# A minibinder for a CheY-like response regulator

The target was a CheY-like two-component response regulator from Rhodospirillales.

Target sequence: MDKQTIDYSRYRILVVEDQPFVRRTIVQILGQIGFRDIAEADNGESAMFECIRVNPDLIVCDIDMKPVTGLQFLAHLRASTEAANPRAPVVFLTNHTESEIVKQAMALGVNGFVVKPPSFAALKERMDRLLGGR

Starting binder: MRFSRRERREYLRRQNRETLRRLLELLPGGPGNSDEARREMREARRLIRANDFGPAFAIILELMAR

Predicted structure:
Amino acid sequence: MDKQTIDYSRYRILVVEDQPFVRRTIVQILGQIGFRDIAEADNGESAMFECIRVNPDLIVCDIDMKPVTGLQFLAHLRASTEAANPRAPVVFLTNHTESEIVKQAMALGVNGFVVKPPSFAALKERMDRLLGGR
Amino acid sequence: MRFSRRERREYLRRQNRETLRRLLELLPGGPGNSDEARREMREARRLIRANDFGPAFAIILELMAR
């Protein structure tokens, strides 16, 4: 089996999650994977400001945020003229969403999903898939 | 670091309008849009003009998923 060695410390990842405990847990798992440059946002509105400010290489975002949902955040990112990387890979964290929400996410260009609560293995596999071709 | 509250609110309003208008442009507009789809797009445009972005997003995202 081929294993790629990824230097996660080269990449800036943005975590968007409105629940502080869940957000902290995600950040801790990403640190265990090897990410060192981890930005955080606690809602979809602040996430857009962070995308412009820090220009993340990839984003892990809760789909079920309020009042600006993960889908609305993704829509803003993909339509943005101010973000340096409006095509940054986005992975949604989800609680087994209905096919309607999945179709909407796919139409907006989401790059993957991880079921909540995210495990180390699930996040690592997804991150490796997104970063392995880089 | 962040905008003032007023500046942030104005920025978000412009962002919402631009995003929603751009999403409308991406919708399949091919020949034979149904009467229902045309009514929904018209309603979405009305909601955008009224700064009622939540319902506008709901309409447009549903149309995109069809």

All the structures and binding effects here came from computation, and none from measurement.

## The binder's first and third helices

Let's begin with L12K, Q15F and A65R. On the binder's first helix, L12 lay against the target's E45 and Q15 against its H76; on the third, A65 met target K103 and Q104. Together, the swaps sent predicted binding far below that of the starting design. No reliable pose emerged, so we could not tell which was responsible, and the start remained the current lead.

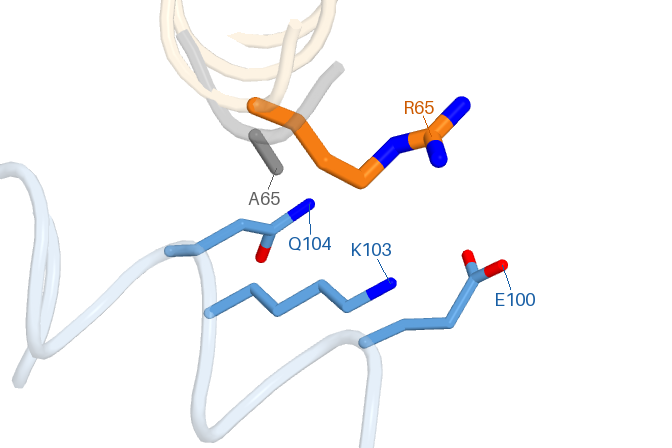
A65R near target E100, K103 and Q104, with the old side chain gray, the new one orange and target residues blue. The close-ups each come from a single predicted structure, whose polar contacts are dashed; a bond that most other predictions lack is treated as absent in the text.

Next came L23N and F57E. Binder L23 only grazed target A75 and L108, while F57 rested on target Q72 and H76. By the model's reckoning, this variant was a much weaker binder than the current lead. It found no settled position, perhaps because polar groups are costly to bury where hydrophobic ones had been.

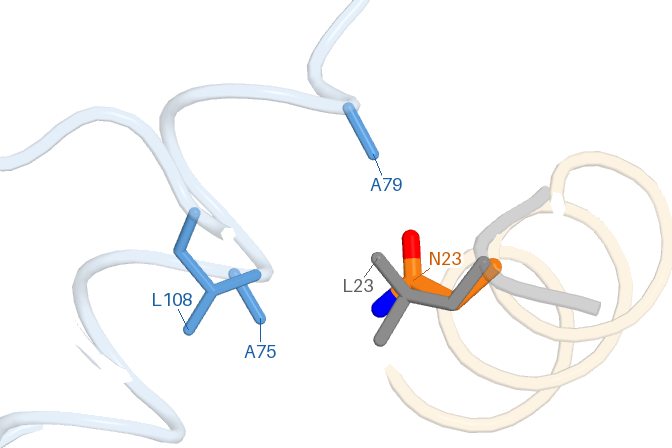
L23N laid onto the earlier pose, near target A75, A79 and L108.

Then we had R22K, at a residue touching target A79, and F57W, at the ring against target Q72 and H76. These left the binder stronger in the prediction, and both were carried forward. K22 hydrogen-bonded to the target's A79 backbone, and the broader W57 ring also reached A75, although binder N16 lost its packing on target H76. Either new contact could have helped.

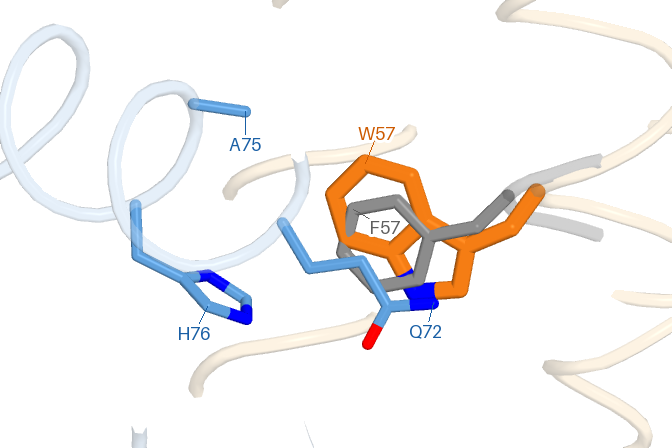
F57W beside target Q72, A75 and H76.

F3T and R8L changed the binder's N-terminal end, where F3 leaned on target F49 and R8 formed a salt bridge with target E45. Predicted binding went down against the current lead. T3 hardly reached F49, and L8 touched that ring but could not pair with E45. Both losses were plausible causes.

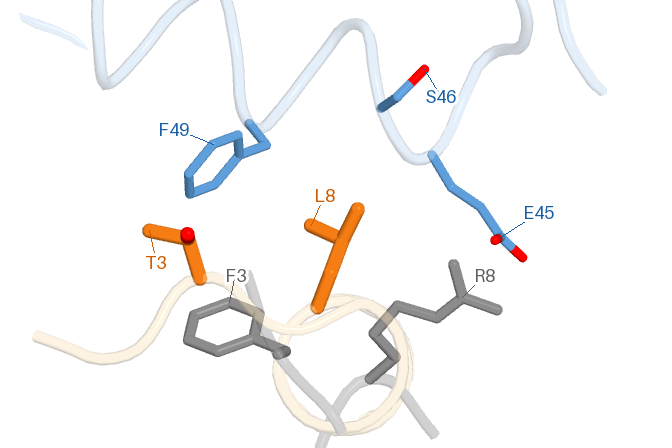
R8L and F3T near target E45, S46 and F49.

Another design combined N51E, in a loop with no lasting target contact, and M64P, where methionine lay across target A107 and L108. The model judged it a far weaker binder than the current lead. P64 kept only A107, and binder L61 lost its packing on target Q104. Proline lacks the backbone NH that a helix uses, so it may have distorted the end of helix 3.

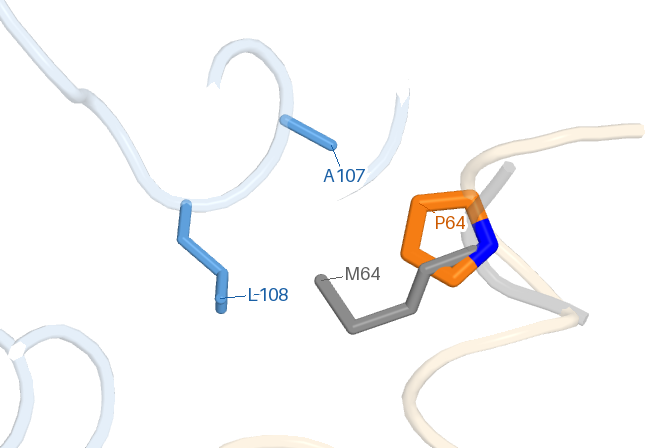
M64P beside target A107 and L108.

## Around the target's H76 and Q104

Consider Y11V with W57S. Binder Y11 touched target F49 and hydrogen-bonded to E82, while W57 covered target Q72, A75 and H76. The pair left the binder much weaker in the calculation, without a dependable pose. Small side chains probably could not fill the space of those rings.

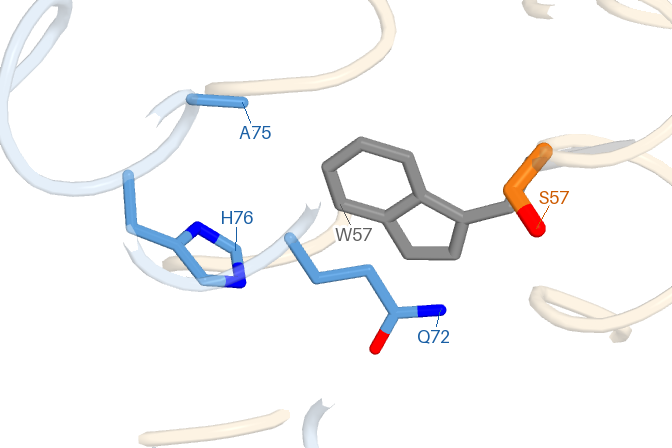
W57S laid onto the earlier pose, near target Q72, A75 and H76.

Q15H and N16H altered neighbors facing target H76, which Q15 pressed against and N16 merely brushed. Predicted binding fell far below the current lead's. Yet H15 hydrogen-bonded to target E82, and H16 both touched and hydrogen-bonded to H76. The contacts did not explain the drop, a reminder that added hydrogen bonds guarantee nothing.

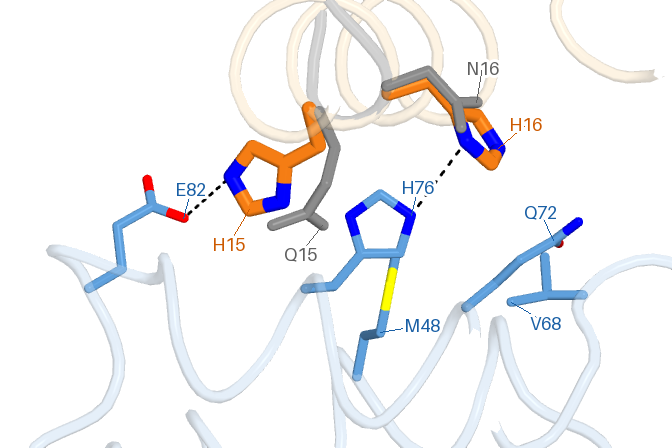
Q15H and N16H near target Q72, H76 and E82.

Now take T19R and L61E. Binder T19 nestled among target A75, H76 and A79, hydrogen-bonding to H76. L61 lay against target Q104 and made a backbone hydrogen bond with it. By the model's reckoning, the variant bound far more weakly than the current lead, and its placement was uncertain. Arginine may have been too long for threonine's niche, and glutamate too polar for leucine's.

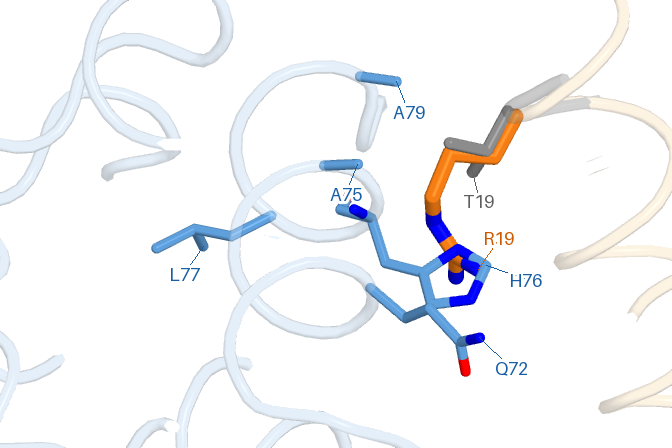
T19R laid onto the earlier pose, near target A75, H76 and A79.

R14Y changed a residue with no regular target contact, and came with L61Q, again at the leucine against target Q104. These left the binder far weaker in the prediction, with no trustworthy pose. Since R14 had contributed little directly, suspicion fell on the polar replacement at 61, though it was not tested alone.

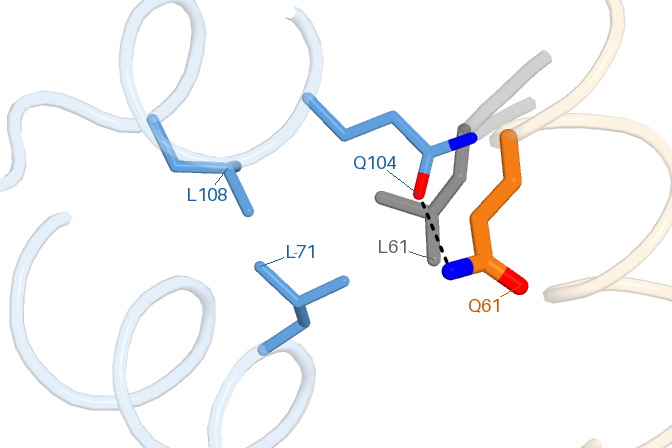
L61Q near target L71, Q104 and L108.

F3L replaced the ring on target F49, and W57F restored the original residue over target Q72, A75 and H76. Predicted binding was about level, and the current lead stayed. L3 still met F49. F57 gave up A75, but binder N16 regained its packing on target H76. Either aromatic seemed workable at 57, which cautioned against crediting tryptophan alone for the earlier gain.

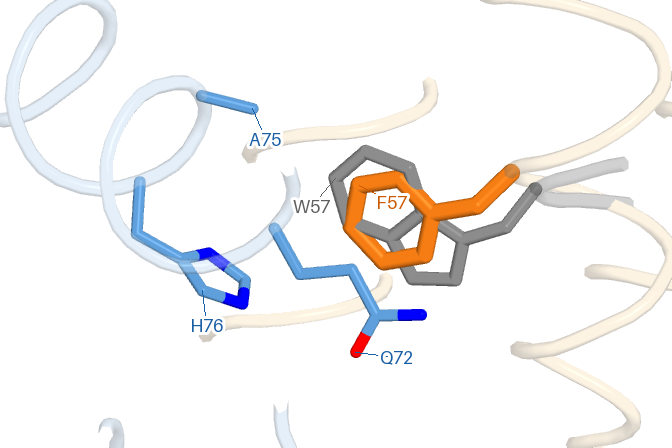
W57F beside target Q72, A75 and H76.

Y11H came next, at the residue bridging target F49 and E82, together with L61F beside target Q104. The model rated this about as good a binder as the current lead, and it was not adopted. H11 preserved the F49 contact and the hydrogen bond to E82. F61 kept Q104 and added target L71 and Q72, while binder A65 reached target E100. Each swap apparently retained the chemistry that mattered, but the extra contacts brought no net gain.

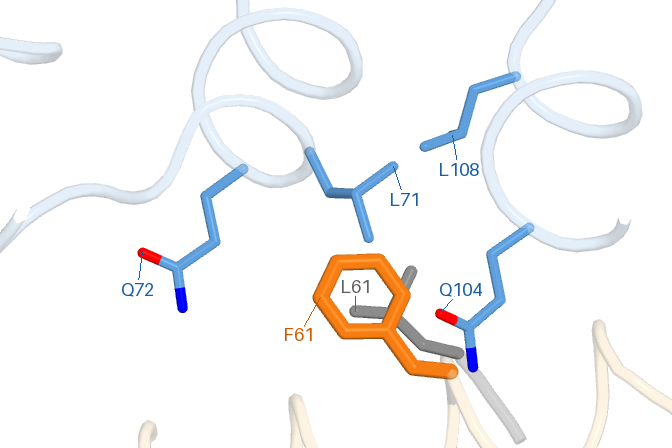
L61F among target L71, Q72, Q104 and L108.

T19D, W57F and L61T together changed the residues that met target A75, H76 and A79, the neighboring Q72, and Q104. They left the binder much weaker in the model, with no convincing pose. Phenylalanine had already been tolerated at 57, so the likelier causes were the charge at 19 and the smaller, more polar residue at 61.

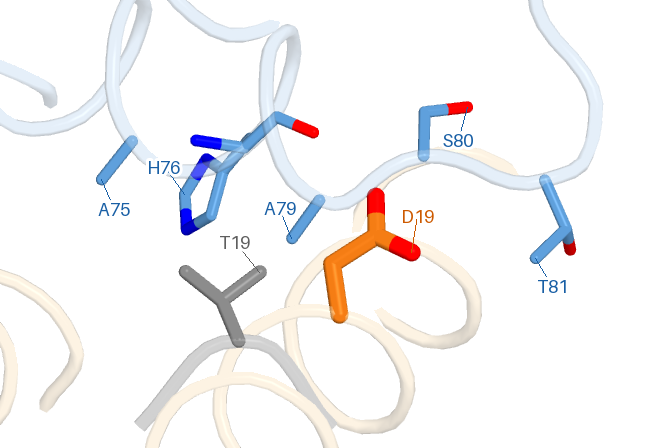
T19D near target A75, H76 and A79.

## From the target's M48 and F49 to its A107

We turn to L12F and L26R. Binder L12 touched target E45, and L26 had no consistent partner. Predicted binding rose above the current lead's, and both swaps were kept. F12 spread onto target M48 and H76 while retaining E45, and R26 hydrogen-bonded to the target's A107 backbone. The ring probably buried more surface, while arginine reached a polar group that leucine could not use.

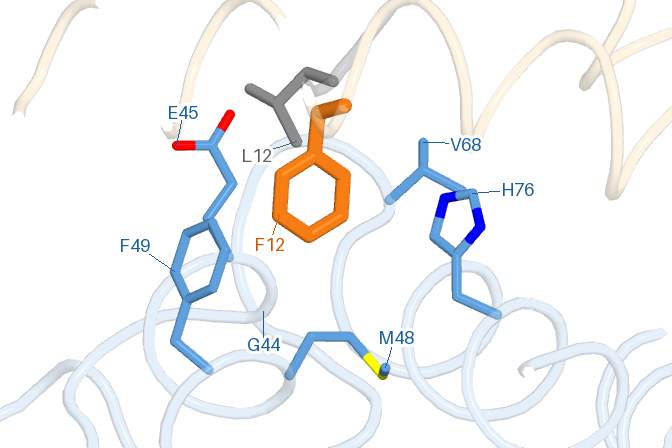
L12F near target E45, M48, F49 and H76.

The next design carried R8M, E62N and A65D. By then binder R8 rested on target F49, E62 sat near the like-charged target E100, and A65 touched E100 and Q104. By the model's reckoning, it was a weaker binder than the current lead. M8 kept F49 and N62 removed a like-charge pairing, but D65 created another with E100, a possible source of repulsion. Binder F12 and N16 also lost contacts with target H76.

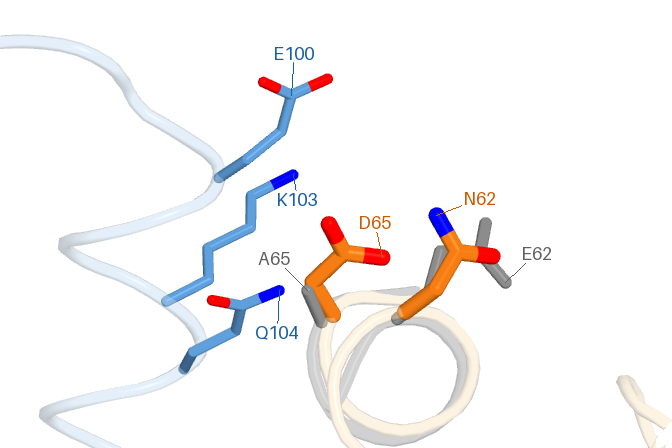
A65D and E62N near target E100, K103 and Q104.

What about R26V with A65R? These replaced the hydrogen-bond donor to target A107 and the alanine against target E100 and Q104. They left the binder weaker in the prediction. V26 had no stable contact, and R65 touched E100 without a salt bridge and lost Q104, although binder K22 gained packing on target A79. The missing hydrogen bond or the bulk at 65 could have been responsible.

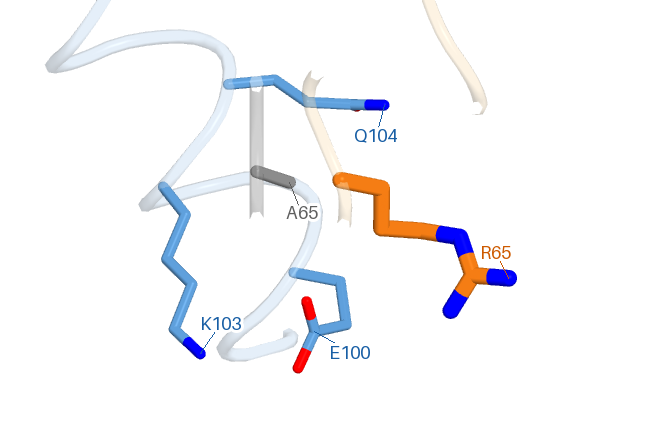
A65R beside target E100, K103 and Q104.

Q15E, L23F and A65V followed. Binder Q15 skimmed target H76, S80 and E82, L23 lay on target L108, and A65 met target E100 and Q104. Predicted binding dropped far below the current lead's. E15 only brushed H76, F23 added A75, and V65 traded E100 for K103. Binder R26 lost its hydrogen bond to target A107, so the larger side chains may have shifted the fit.

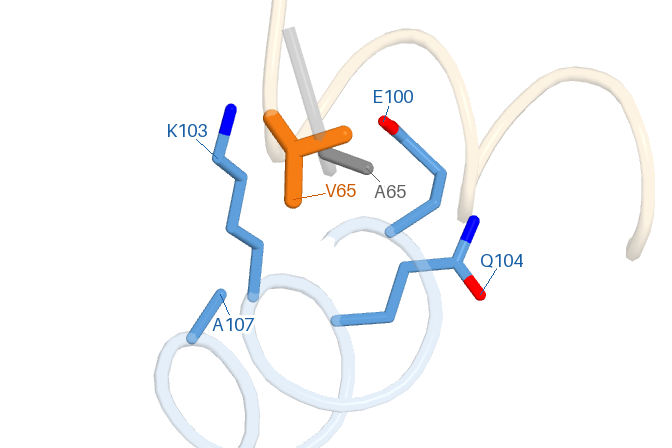
A65V near target E100, K103, Q104 and A107.

R8Y altered a contact with target F49, and T19N the residue tucked among target A75, H76 and A79. The model made this a much weaker binder than the current lead. Y8 added target M48 and I52, and new contacts appeared elsewhere, but binder F3 and Y11 lost F49, and Y11 its hydrogen bond to target E82. N19 held only H76. Tyrosine may have displaced its neighbors, while asparagine lacked threonine's methyl group for the alanines.

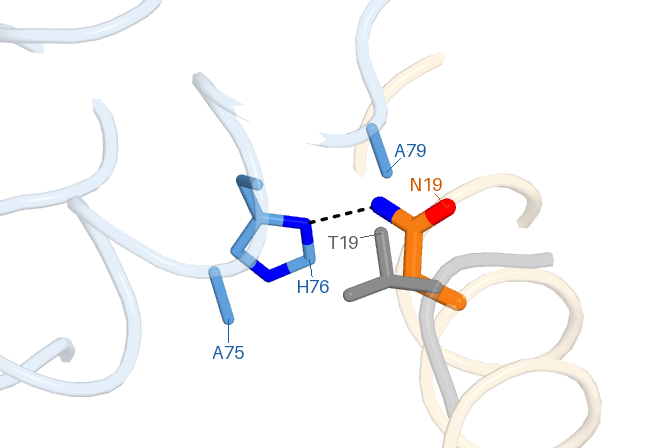
T19N beside target A75, H76 and A79.

Then came F3P, Q15L and E18Q. Binder F3 lay on target F49, Q15 lightly touched target H76, S80 and E82, and E18 had no steady partner. The swaps left the binder stronger in the prediction, and all were carried forward. P3 kept F49, Q18 still made no lasting contact, and L15 settled on target M48 and H76. Binder F12 gave up H76, while K22 gained packing on target A79. A moderately sized hydrophobe at 15 was a plausible, though unproven, explanation.

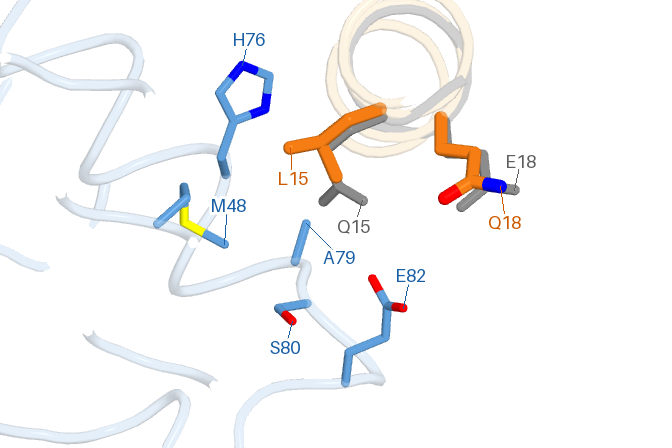
Q15L and E18Q near target M48, H76, A79 and E82.

F12H and R26L replaced the ring lying across target E45, M48 and F49 and the arginine bonded to the target's A107 backbone. Predicted binding went down against the current lead. H12 only grazed target E45 and V68, and L26 found no regular partner. Binder Y11 lost its packing on target E82, though A65 gained target K103. Losing hydrophobic coverage, the hydrogen bond, or both probably accounted for the decline.

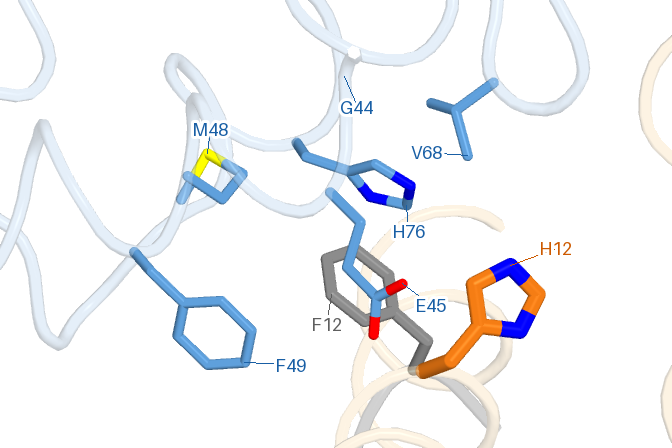
F12H near target E45, M48, F49 and V68.

## The whole interface

The best design carried F3P, L12F, Q15L, E18Q, R22K, L26R and F57W. It was predicted to bind far more strongly than the start, with a confidently modelled interface.

Final binder: MRPSRRERREYFRRLNRQTLRKLLERLPGGPGNSDEARREMREARRLIRANDFGPAWAIILELMAR

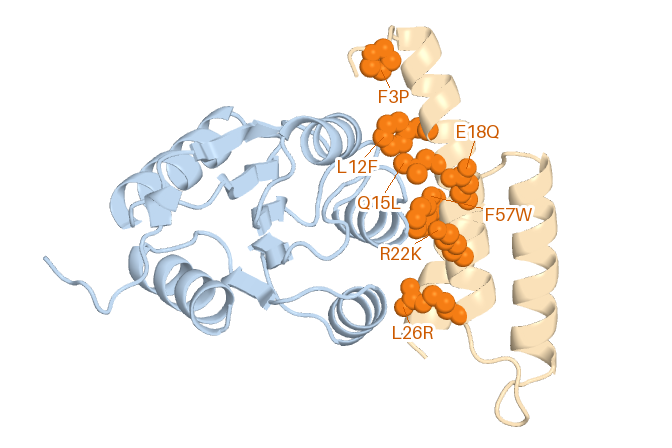
The final complex, with the target pale blue, the binder pale orange and the side chains changed from the start as orange spheres.

So what did this target want? Swaps always came in groups, so the preferences were inferences. Over the target's M48 and F49, the predictions favored hydrophobic cover from phenylalanine at binder position 12 and leucine at 15. They also favored keeping arginine at 8, a nonpolar residue at 3, and a ring at 11 able to hydrogen-bond to target E82.

Around the target's A75, H76 and A79, they favored compact threonine at 19 and an aromatic at 57, supported by asparagine at 16 and lysine at 22. Toward the target's Q104, A107 and L108, they favored leucine at 23, leucine or phenylalanine at 61, methionine at 64, alanine at 65, and arginine at 26 to reach the target's backbone.

The changes to avoid, by these predictions, were polar or charged replacements at 12, 57 and 61, longer or charged side chains at 19, rings or an acid at 15, proline at 64, and anything larger than alanine at 65.